Reshaping a nanobody against SpoVG

The starting design is a 117-residue nanobody that sits with its CDR1 and CDR2 loops against a helix of the bacterial putative septation protein SpoVG. Both the structures and the effects on binding described here come from computation, with no experiment behind them.

Target sequence: MEITDVRVRKLTNTGKMRALVSVTLDDAFVVHDIKVIEGEKGLFIAMPSRKASDGIFRDIAHPINTETRNIMQKLILDSYIKSLDEPDDVVTSSKEAEKVEVLV

Starting nanobody: DVQLVESGGGVVQPGGSLRLSCVASGYSVEDMWFGWYRQAPGKEREKVAHIYLSGSTEYADSAKGRFTISRDESKNTVYLQMNSLRPEDTAAYYCRAISSLKLPIYWGQGTLVTVSS

Co-folded model of the target and the binder:
Amino acid sequence: MEITDVRVRKLTNTGKMRALVSVTLDDAFVVHDIKVIEGEKGLFIAMPSRKASDGIFRDIAHPINTETRNIMQKLILDSYIKSLDEPDDVVTSSKEAEKVEVLV
Amino acid sequence: DVQLVESGGGVVQPGGSLRLSCVASGYSVEDMWFGWYRQAPGKEREKVAHIYLSGSTEYADSAKGRFTISRDESKNTVYLQMNSLRPEDTAAYYCRAISSLKLPIYWGQGTLVTVSS
């Protein structure tokens, strides 16, 4: 399984949440609403989640092993850092800026 | 805080090679985004090369094919290997880092590279 695209939408005035991210796998499958969060020990990613009937949030998509999580996190954070070198009015990915995030 | 110390600059003839070093302290180089920048007299500072957490690299057009940025975790050091040097490469070279832990930008003090016969 290979991450083939990372698209980052920078956020402002949202507290610790710095960006929303979409990741494309094998040029064939996309995971939306991955979050870049600034925590006390630095940046990390959070997978998309949904509030269950018991009130607890559960991930709807996630890596199932540490190696995959670490690779995914590095690629997403790299794309986020690249976006900081761009003007704030540009939505960026590892490849491009665009408004496709409206579809997520 | 992160401290960055550049070294390896000097005087070299056209066509020669130099390897610049940027030794980091405070954080591991594997947790940082690095870049090399340069500033020639009378010019603005410009990007030369970047290396990312994933290990991917980017180069300015003027550096592609001649310069290589790399990381050595065992020495906590980032390198810029400069080959086929030209007089136009004469500049002060600066290491830049961004820590994944706190996101401030850190700069070194610079190392001078002079390419002349």

Numbering runs sequentially along each chain and follows no antibody scheme. The nanobody's W33, in CDR1, rests against target L77 and I81 and hydrogen-bonds to target D78. In CDR2, Y52 covers target D78, I81 and K82, while L53 lies against target K74 and L77. The backbones of L53 and S54 and the side chain of S54 also hydrogen-bond to D78. Each round makes one substitution in the nanobody and compares it with the baseline, the best design so far.

Round 1 tries S56T in CDR2, and predicted binding is essentially unchanged. The serine only grazes target K82, and the threonine makes no lasting contact. The pose shifts and the nanobody's I98 comes to rest on target I81, with no net benefit. The baseline stays as it is.

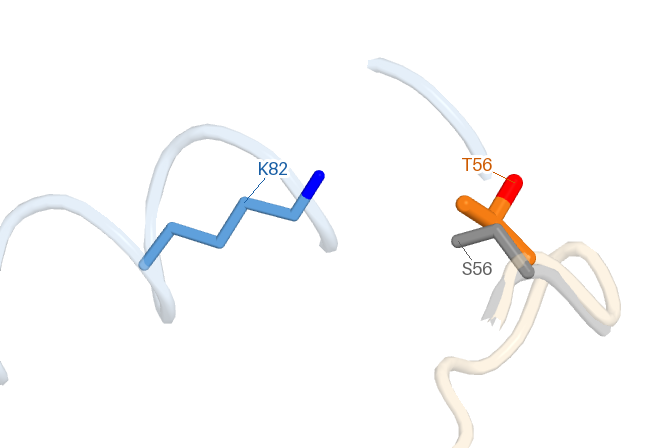
S56T near target K82, with the old side chain in gray, the new one in orange and the target in blue. Throughout, dashed lines are the polar contacts of just the one model drawn; the description keeps to bonds found in a majority of the models.

In round 2, P104K in CDR3 is predicted to boost binding, and it joins the baseline. Neither proline nor lysine holds a contact with the target. The pose shifts and I98 meets target I81, but that also happened with S56T, so the contacts do not explain the gain. Removing proline's backbone constraint may let the loop settle differently.

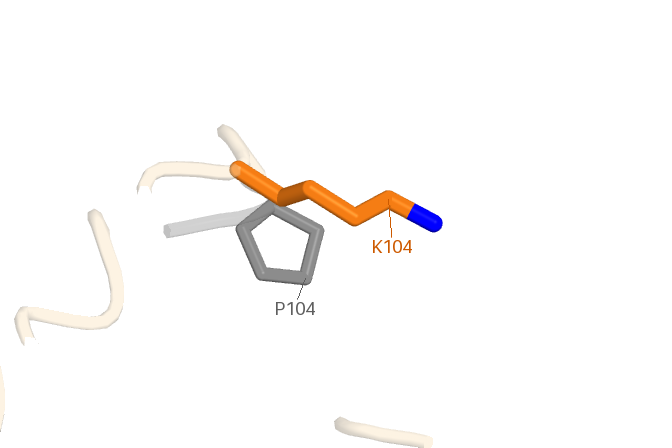
P104K, with no target residue close enough to draw.

Round 3 makes Y52N in CDR2, which is strongly disfavored by the calculation and is dropped. The tyrosine spans target D78, I81 and K82, whereas with asparagine the nanobody has no reliable placement. A short amide probably cannot replace the broad surface that the ring lays on the helix.

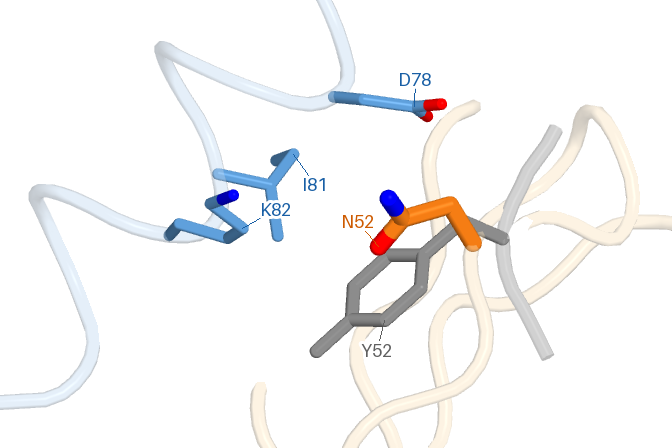
Y52N beside target D78, I81 and K82.

Y52E, in round 4, is predicted to bind far worse, so tyrosine stays. Again no dependable pose emerges. Glutamate could in principle pair with target K82, but it gives up the ring and would bring negative charge near target D78, both plausible costs.

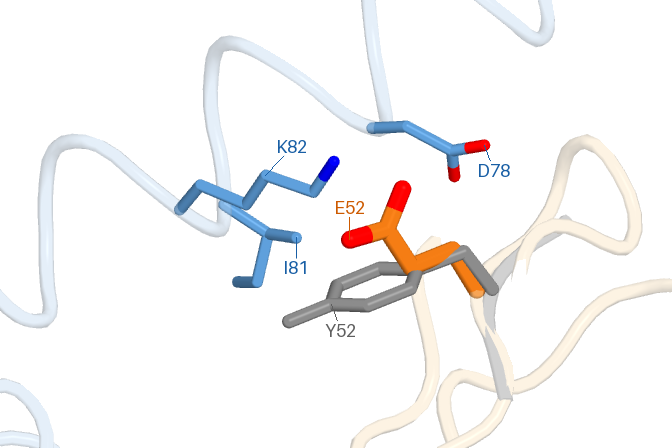
Y52E laid onto the baseline's pose, with target D78, I81 and K82.

Round 5 tests S54N in CDR2, and it is computed to be highly unfavorable. Serine hydrogen-bonds to target D78 through both backbone and side chain, while the asparagine variant cannot be placed with confidence. Asparagine can also donate hydrogen bonds, so the likely problem is fitting a larger group into this close arrangement. Serine is retained.

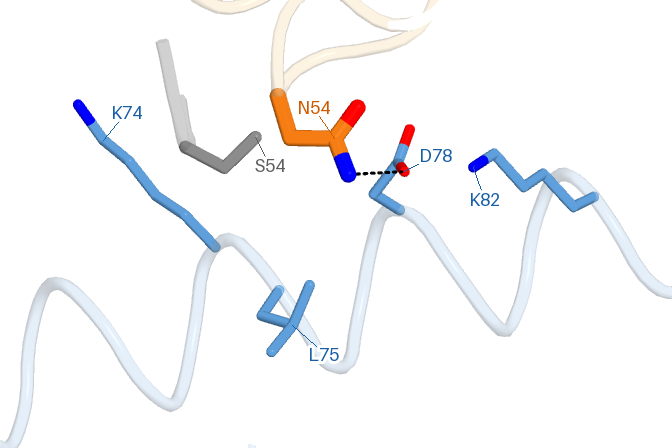
S54N among target K74, L75, D78 and K82.

For round 6, H50N in CDR2 is computed to be neutral, and the baseline stands. Histidine brushes target D85, and asparagine, in a shifted pose, keeps no regular contact. That light touch appears to contribute little.

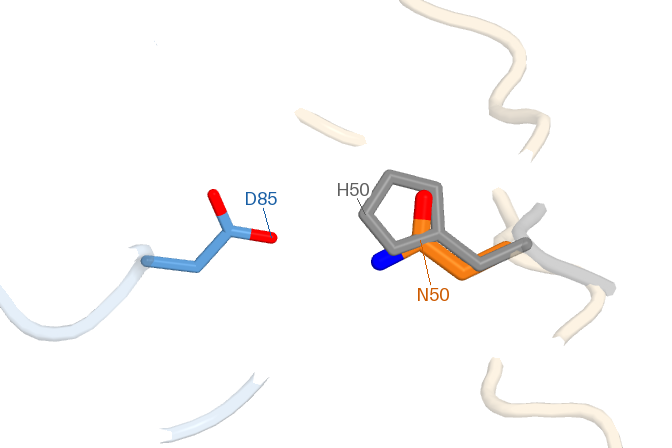
H50N near target D85.

Round 7 brings Y52W, which is predicted to diminish binding and is not kept. Tryptophan preserves tyrosine's contacts with target D78, I81 and K82 and also reaches the target's terminal V104. The pose moves, bringing the nanobody's S54 against target L75 but pulling I98 off target I81. The loss is milder than with asparagine or glutamate, suggesting that this site suits an aromatic ring, with tyrosine the better fit.

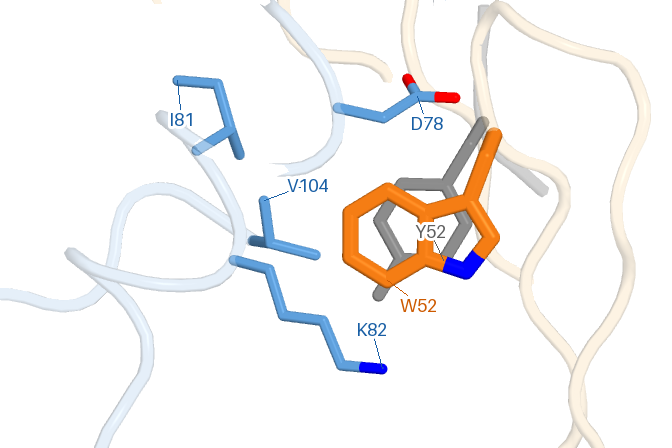
Y52W with target D78, I81, K82 and V104.

D31S, the CDR1 substitution of round 8, makes no appreciable difference to predicted binding. The pose shifts, but neither aspartate nor serine engages the target, so the charge seems dispensable. The baseline keeps D31.

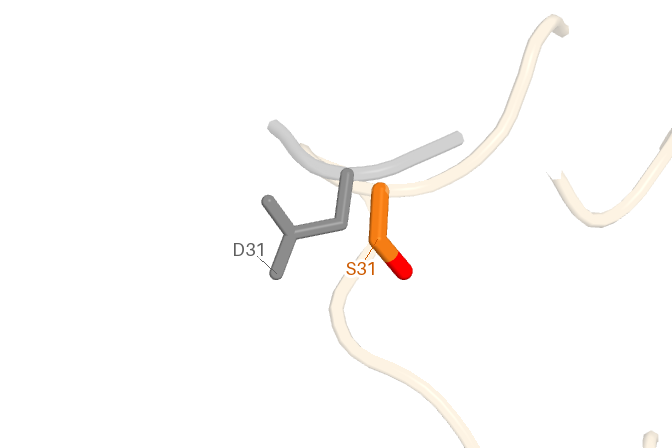
D31S, with no target residue within drawing range.

Round 9 introduces L101Y in CDR3, which is favored by the calculation and enters the baseline alongside P104K. Leucine contacts only target G42, while tyrosine lies along E40, K41 and G42 of the same target loop. Glycine leaves its backbone exposed, and a flat ring may cover such a surface better than a branched side chain. As the pose adjusts, the nanobody's S54 also meets target L75.

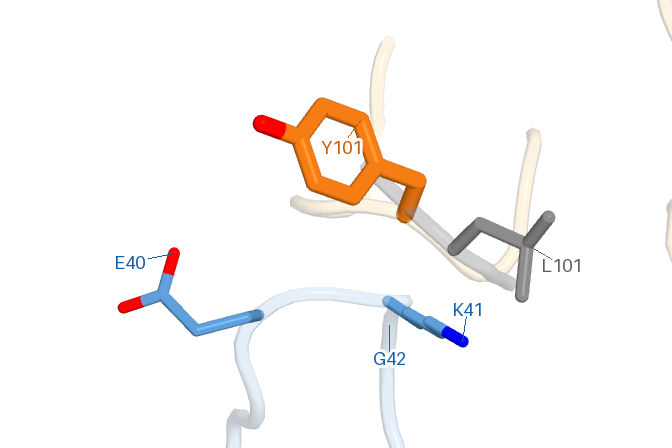
L101Y with target E40, K41 and G42, the old binder laid onto the new pose.

In round 10, Y101I is predicted to bind worse, and the tyrosine remains. The pose shifts, and where the ring lay along target E40, K41 and G42, isoleucine only skims the latter two. With both leucine and isoleucine trailing tyrosine, shape and reach seem to matter more here than hydrophobicity alone.

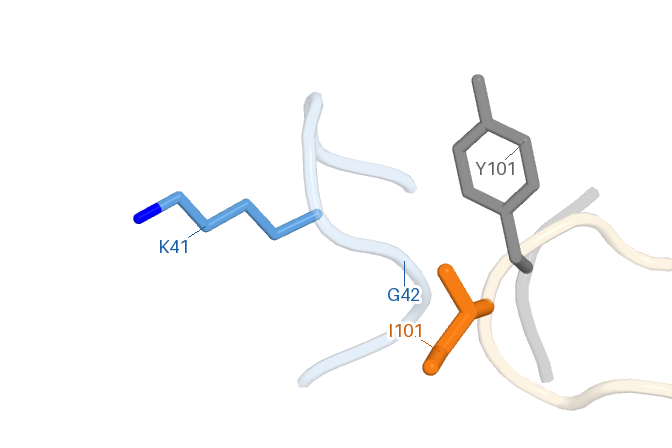
Y101I with target K41 and G42, the old binder overlaid on the new pose.

Round 11 makes S100T in CDR3, which is computed to be favorable and is added to the baseline. Both residues form a backbone-to-backbone hydrogen bond with L43, in a target strand, so although the pose shifts, no new contact accounts for the gain. Threonine's branched side chain tends to favor an extended backbone, which could steady this pairing.

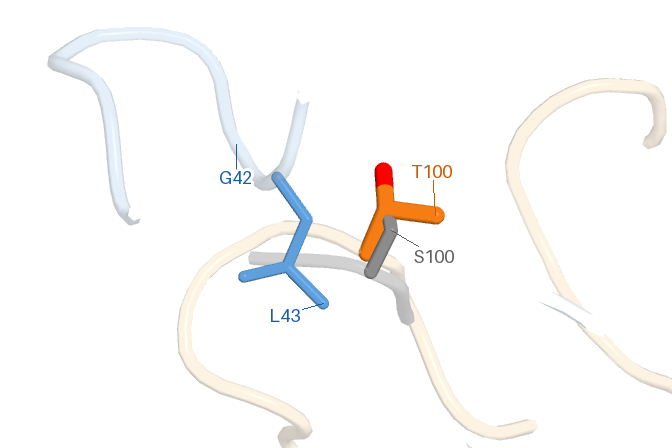
S100T beside target G42 and L43, the old binder superposed on the new pose.

I105V in CDR3, tried in round 12, leaves predicted binding about level. Neither residue is in sustained contact with the target, so trimming one carbon has little to disturb. The substitution is not adopted.

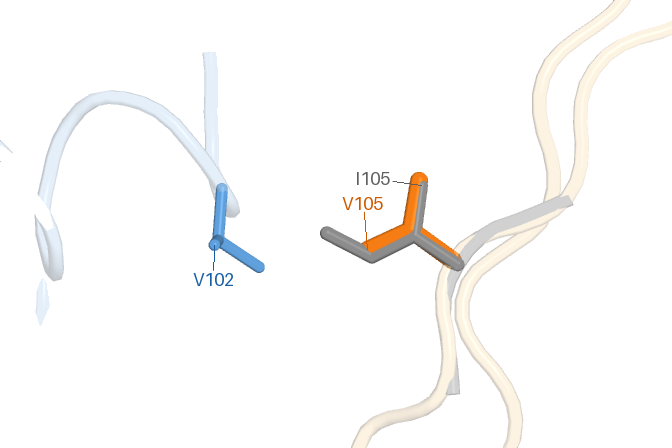
I105V near target V102, the old binder laid onto the new pose.

Round 13 tests K102I in CDR3, which is predicted to diminish binding sharply and is discarded. The lysine's backbone hydrogen-bonds to E38 in a target strand, while isoleucine loses steady contact altogether. The shifted pose brings the nanobody's L53 against target D78 and its L103 against target L43, without making up the loss. Because the missing bond comes from the backbone, isoleucine may be changing the loop's shape, and losing a positive charge near E38 could add to the cost.

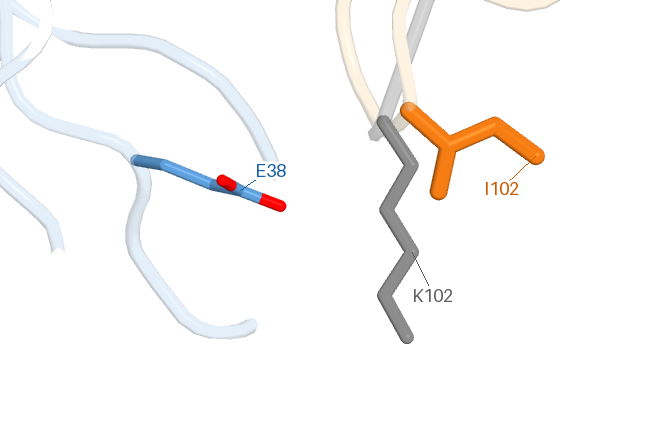
K102I next to target E38.

With L103R, in round 14, the calculation finds no real preference, so this CDR3 position stays leucine. Leucine lightly touches target L43, Y80, I81 and L84. Arginine presses against L43 and forms a salt bridge with target E38, but also approaches the positively charged target R18. Attraction and repulsion may roughly cancel, a reminder to check the neighbors of any new salt bridge.

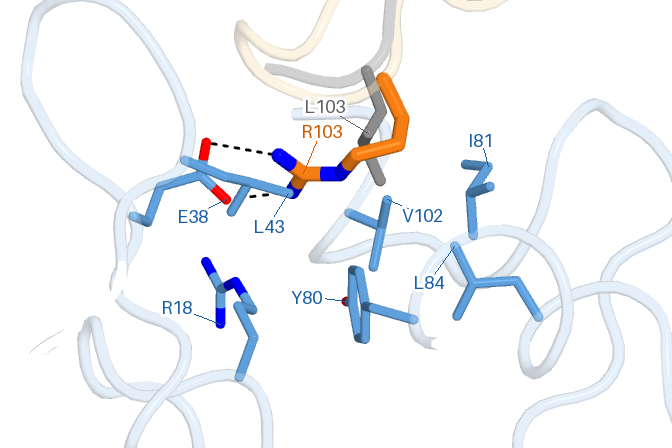
L103R with target R18, E38, L43, Y80, I81, L84 and V102, the old binder overlaid on the new pose.

Round 15 turns to CDR1 with W33Y, which is heavily disfavored by the calculation and is left out. Tryptophan contacts target L77 and I81 and hydrogen-bonds to D78, whereas tyrosine keeps only I81. The pose shifts, breaking the contact between the nanobody's Y52 and target I81 and the bond between its K102 and target E38. A new salt bridge from nanobody R96 to target D85 does not compensate. The indole seems to supply both a wide nonpolar face and a well-placed hydrogen-bond donor.

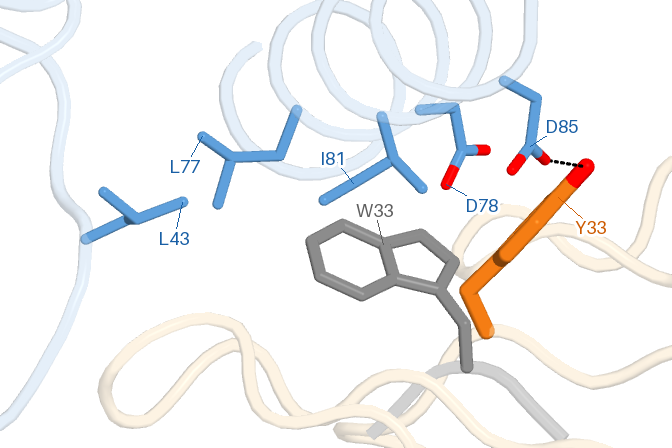
W33Y with target L43, L77, D78, I81 and D85.

L53K in CDR2, the substitution in round 16, is predicted to bind much worse, and leucine is kept. Leucine nestles against target K74 and L77 while its backbone bonds to D78, but the lysine variant yields no trustworthy pose. It probably sacrifices nonpolar packing while putting a positive charge beside K74.

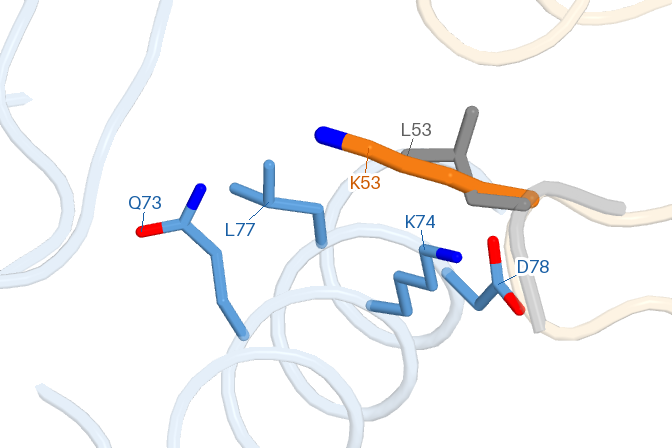
L53K laid onto the baseline's pose, with target Q73, K74, L77 and D78.

In round 17, D31N is computed to be neither favorable nor unfavorable, and the baseline is unchanged. The pose moves, but asparagine, like aspartate and serine, forms no stable contact with the target. This position appears tolerant of small polar residues.

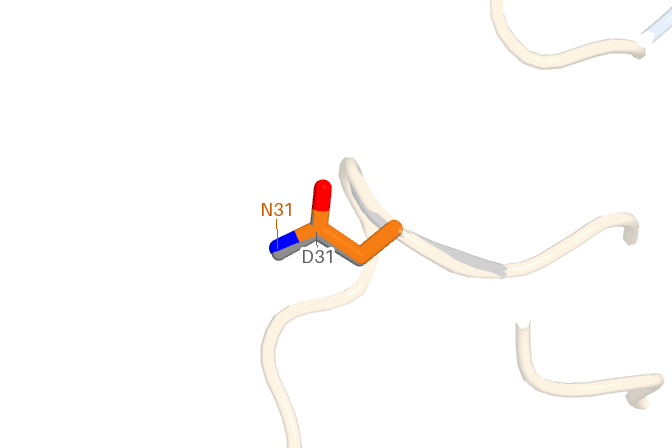
D31N, the old binder laid onto the new pose, with no target residue close enough to show.

Round 18 tries its CDR1 neighbor with E30S, and predicted binding holds steady. Despite a shift in pose, neither side chain has a persistent partner on the target, which suggests that this charge also matters little. The baseline keeps E30.

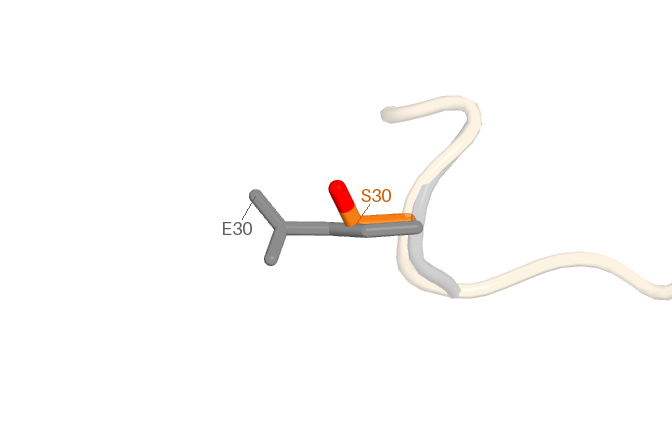
E30S, the old binder superposed on the new pose, with no target residue near enough to draw.

L103I, in round 19, is computed to be unfavorable and is not carried forward. Isoleucine sits more firmly against target L43 and I81 than leucine does, yet the pose shifts and the nanobody's K102 loses its backbone bond to target E38. Leucine and arginine both lack isoleucine's branch next to the backbone, so that branch may be what disturbs the loop.

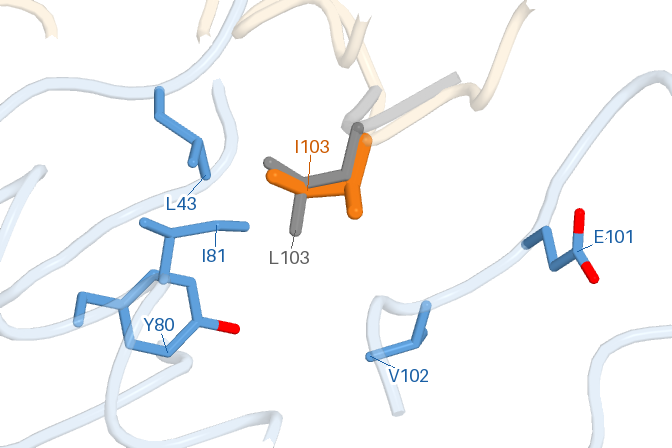
L103I with target L43, Y80, I81, E101 and V102, the old binder laid onto the new pose.

The best design is S100T+L101Y+P104K, with all three substitutions in CDR3. It is predicted to bind far better than the starting nanobody, and its interface is modelled with confidence.

Final nanobody: DVQLVESGGGVVQPGGSLRLSCVASGYSVEDMWFGWYRQAPGKEREKVAHIYLSGSTEYADSAKGRFTISRDESKNTVYLQMNSLRPEDTAAYYCRAISTYKLKIYWGQGTLVTVSS

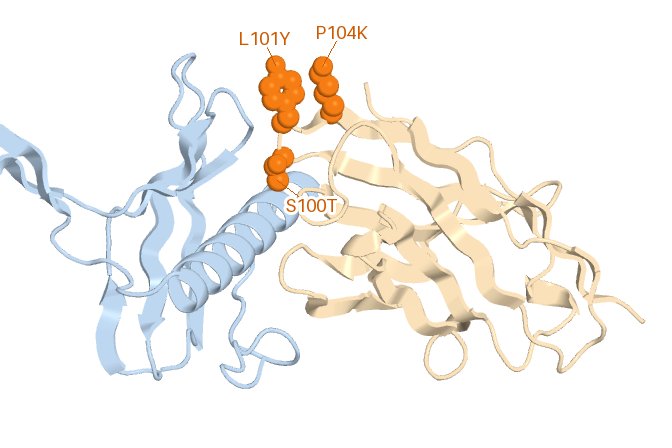
The final complex, with the target in pale blue, the nanobody in pale orange and the side chains that differ from the start as orange spheres.

On the target helix, the predictions favor a nanobody that surrounds D78 with hydrogen bonds and covers the nonpolar L77 and I81. That calls for tryptophan at nanobody position 33, tyrosine at 52, a nonpolar leucine at 53 and a small serine at 54, with I98 adding contact to I81. At the target's strands and loop, they favor threonine at nanobody position 100 for backbone pairing with L43, a tyrosine ring at 101, and lysine at 102 with its backbone bonded to E38. In the final model, Y101 retains only G42 among its loop contacts, and the nanobody's Y27 hydrogen-bonds to the backbone of target K41. Lysine is also preferred to proline at 104, apparently for indirect reasons.

The calculations argue against swapping the rings at nanobody positions 33 and 52, even for other aromatics, and against lysine at 53, asparagine at 54 and isoleucine at 101, 102 or 103. The substitutions tried at 30, 31, 50, 56 and 105 make little difference. Above all, the predictions favor preserving the hydrogen bonds to target D78 and E38, since extra packing or a new salt bridge elsewhere does not make up for losing them.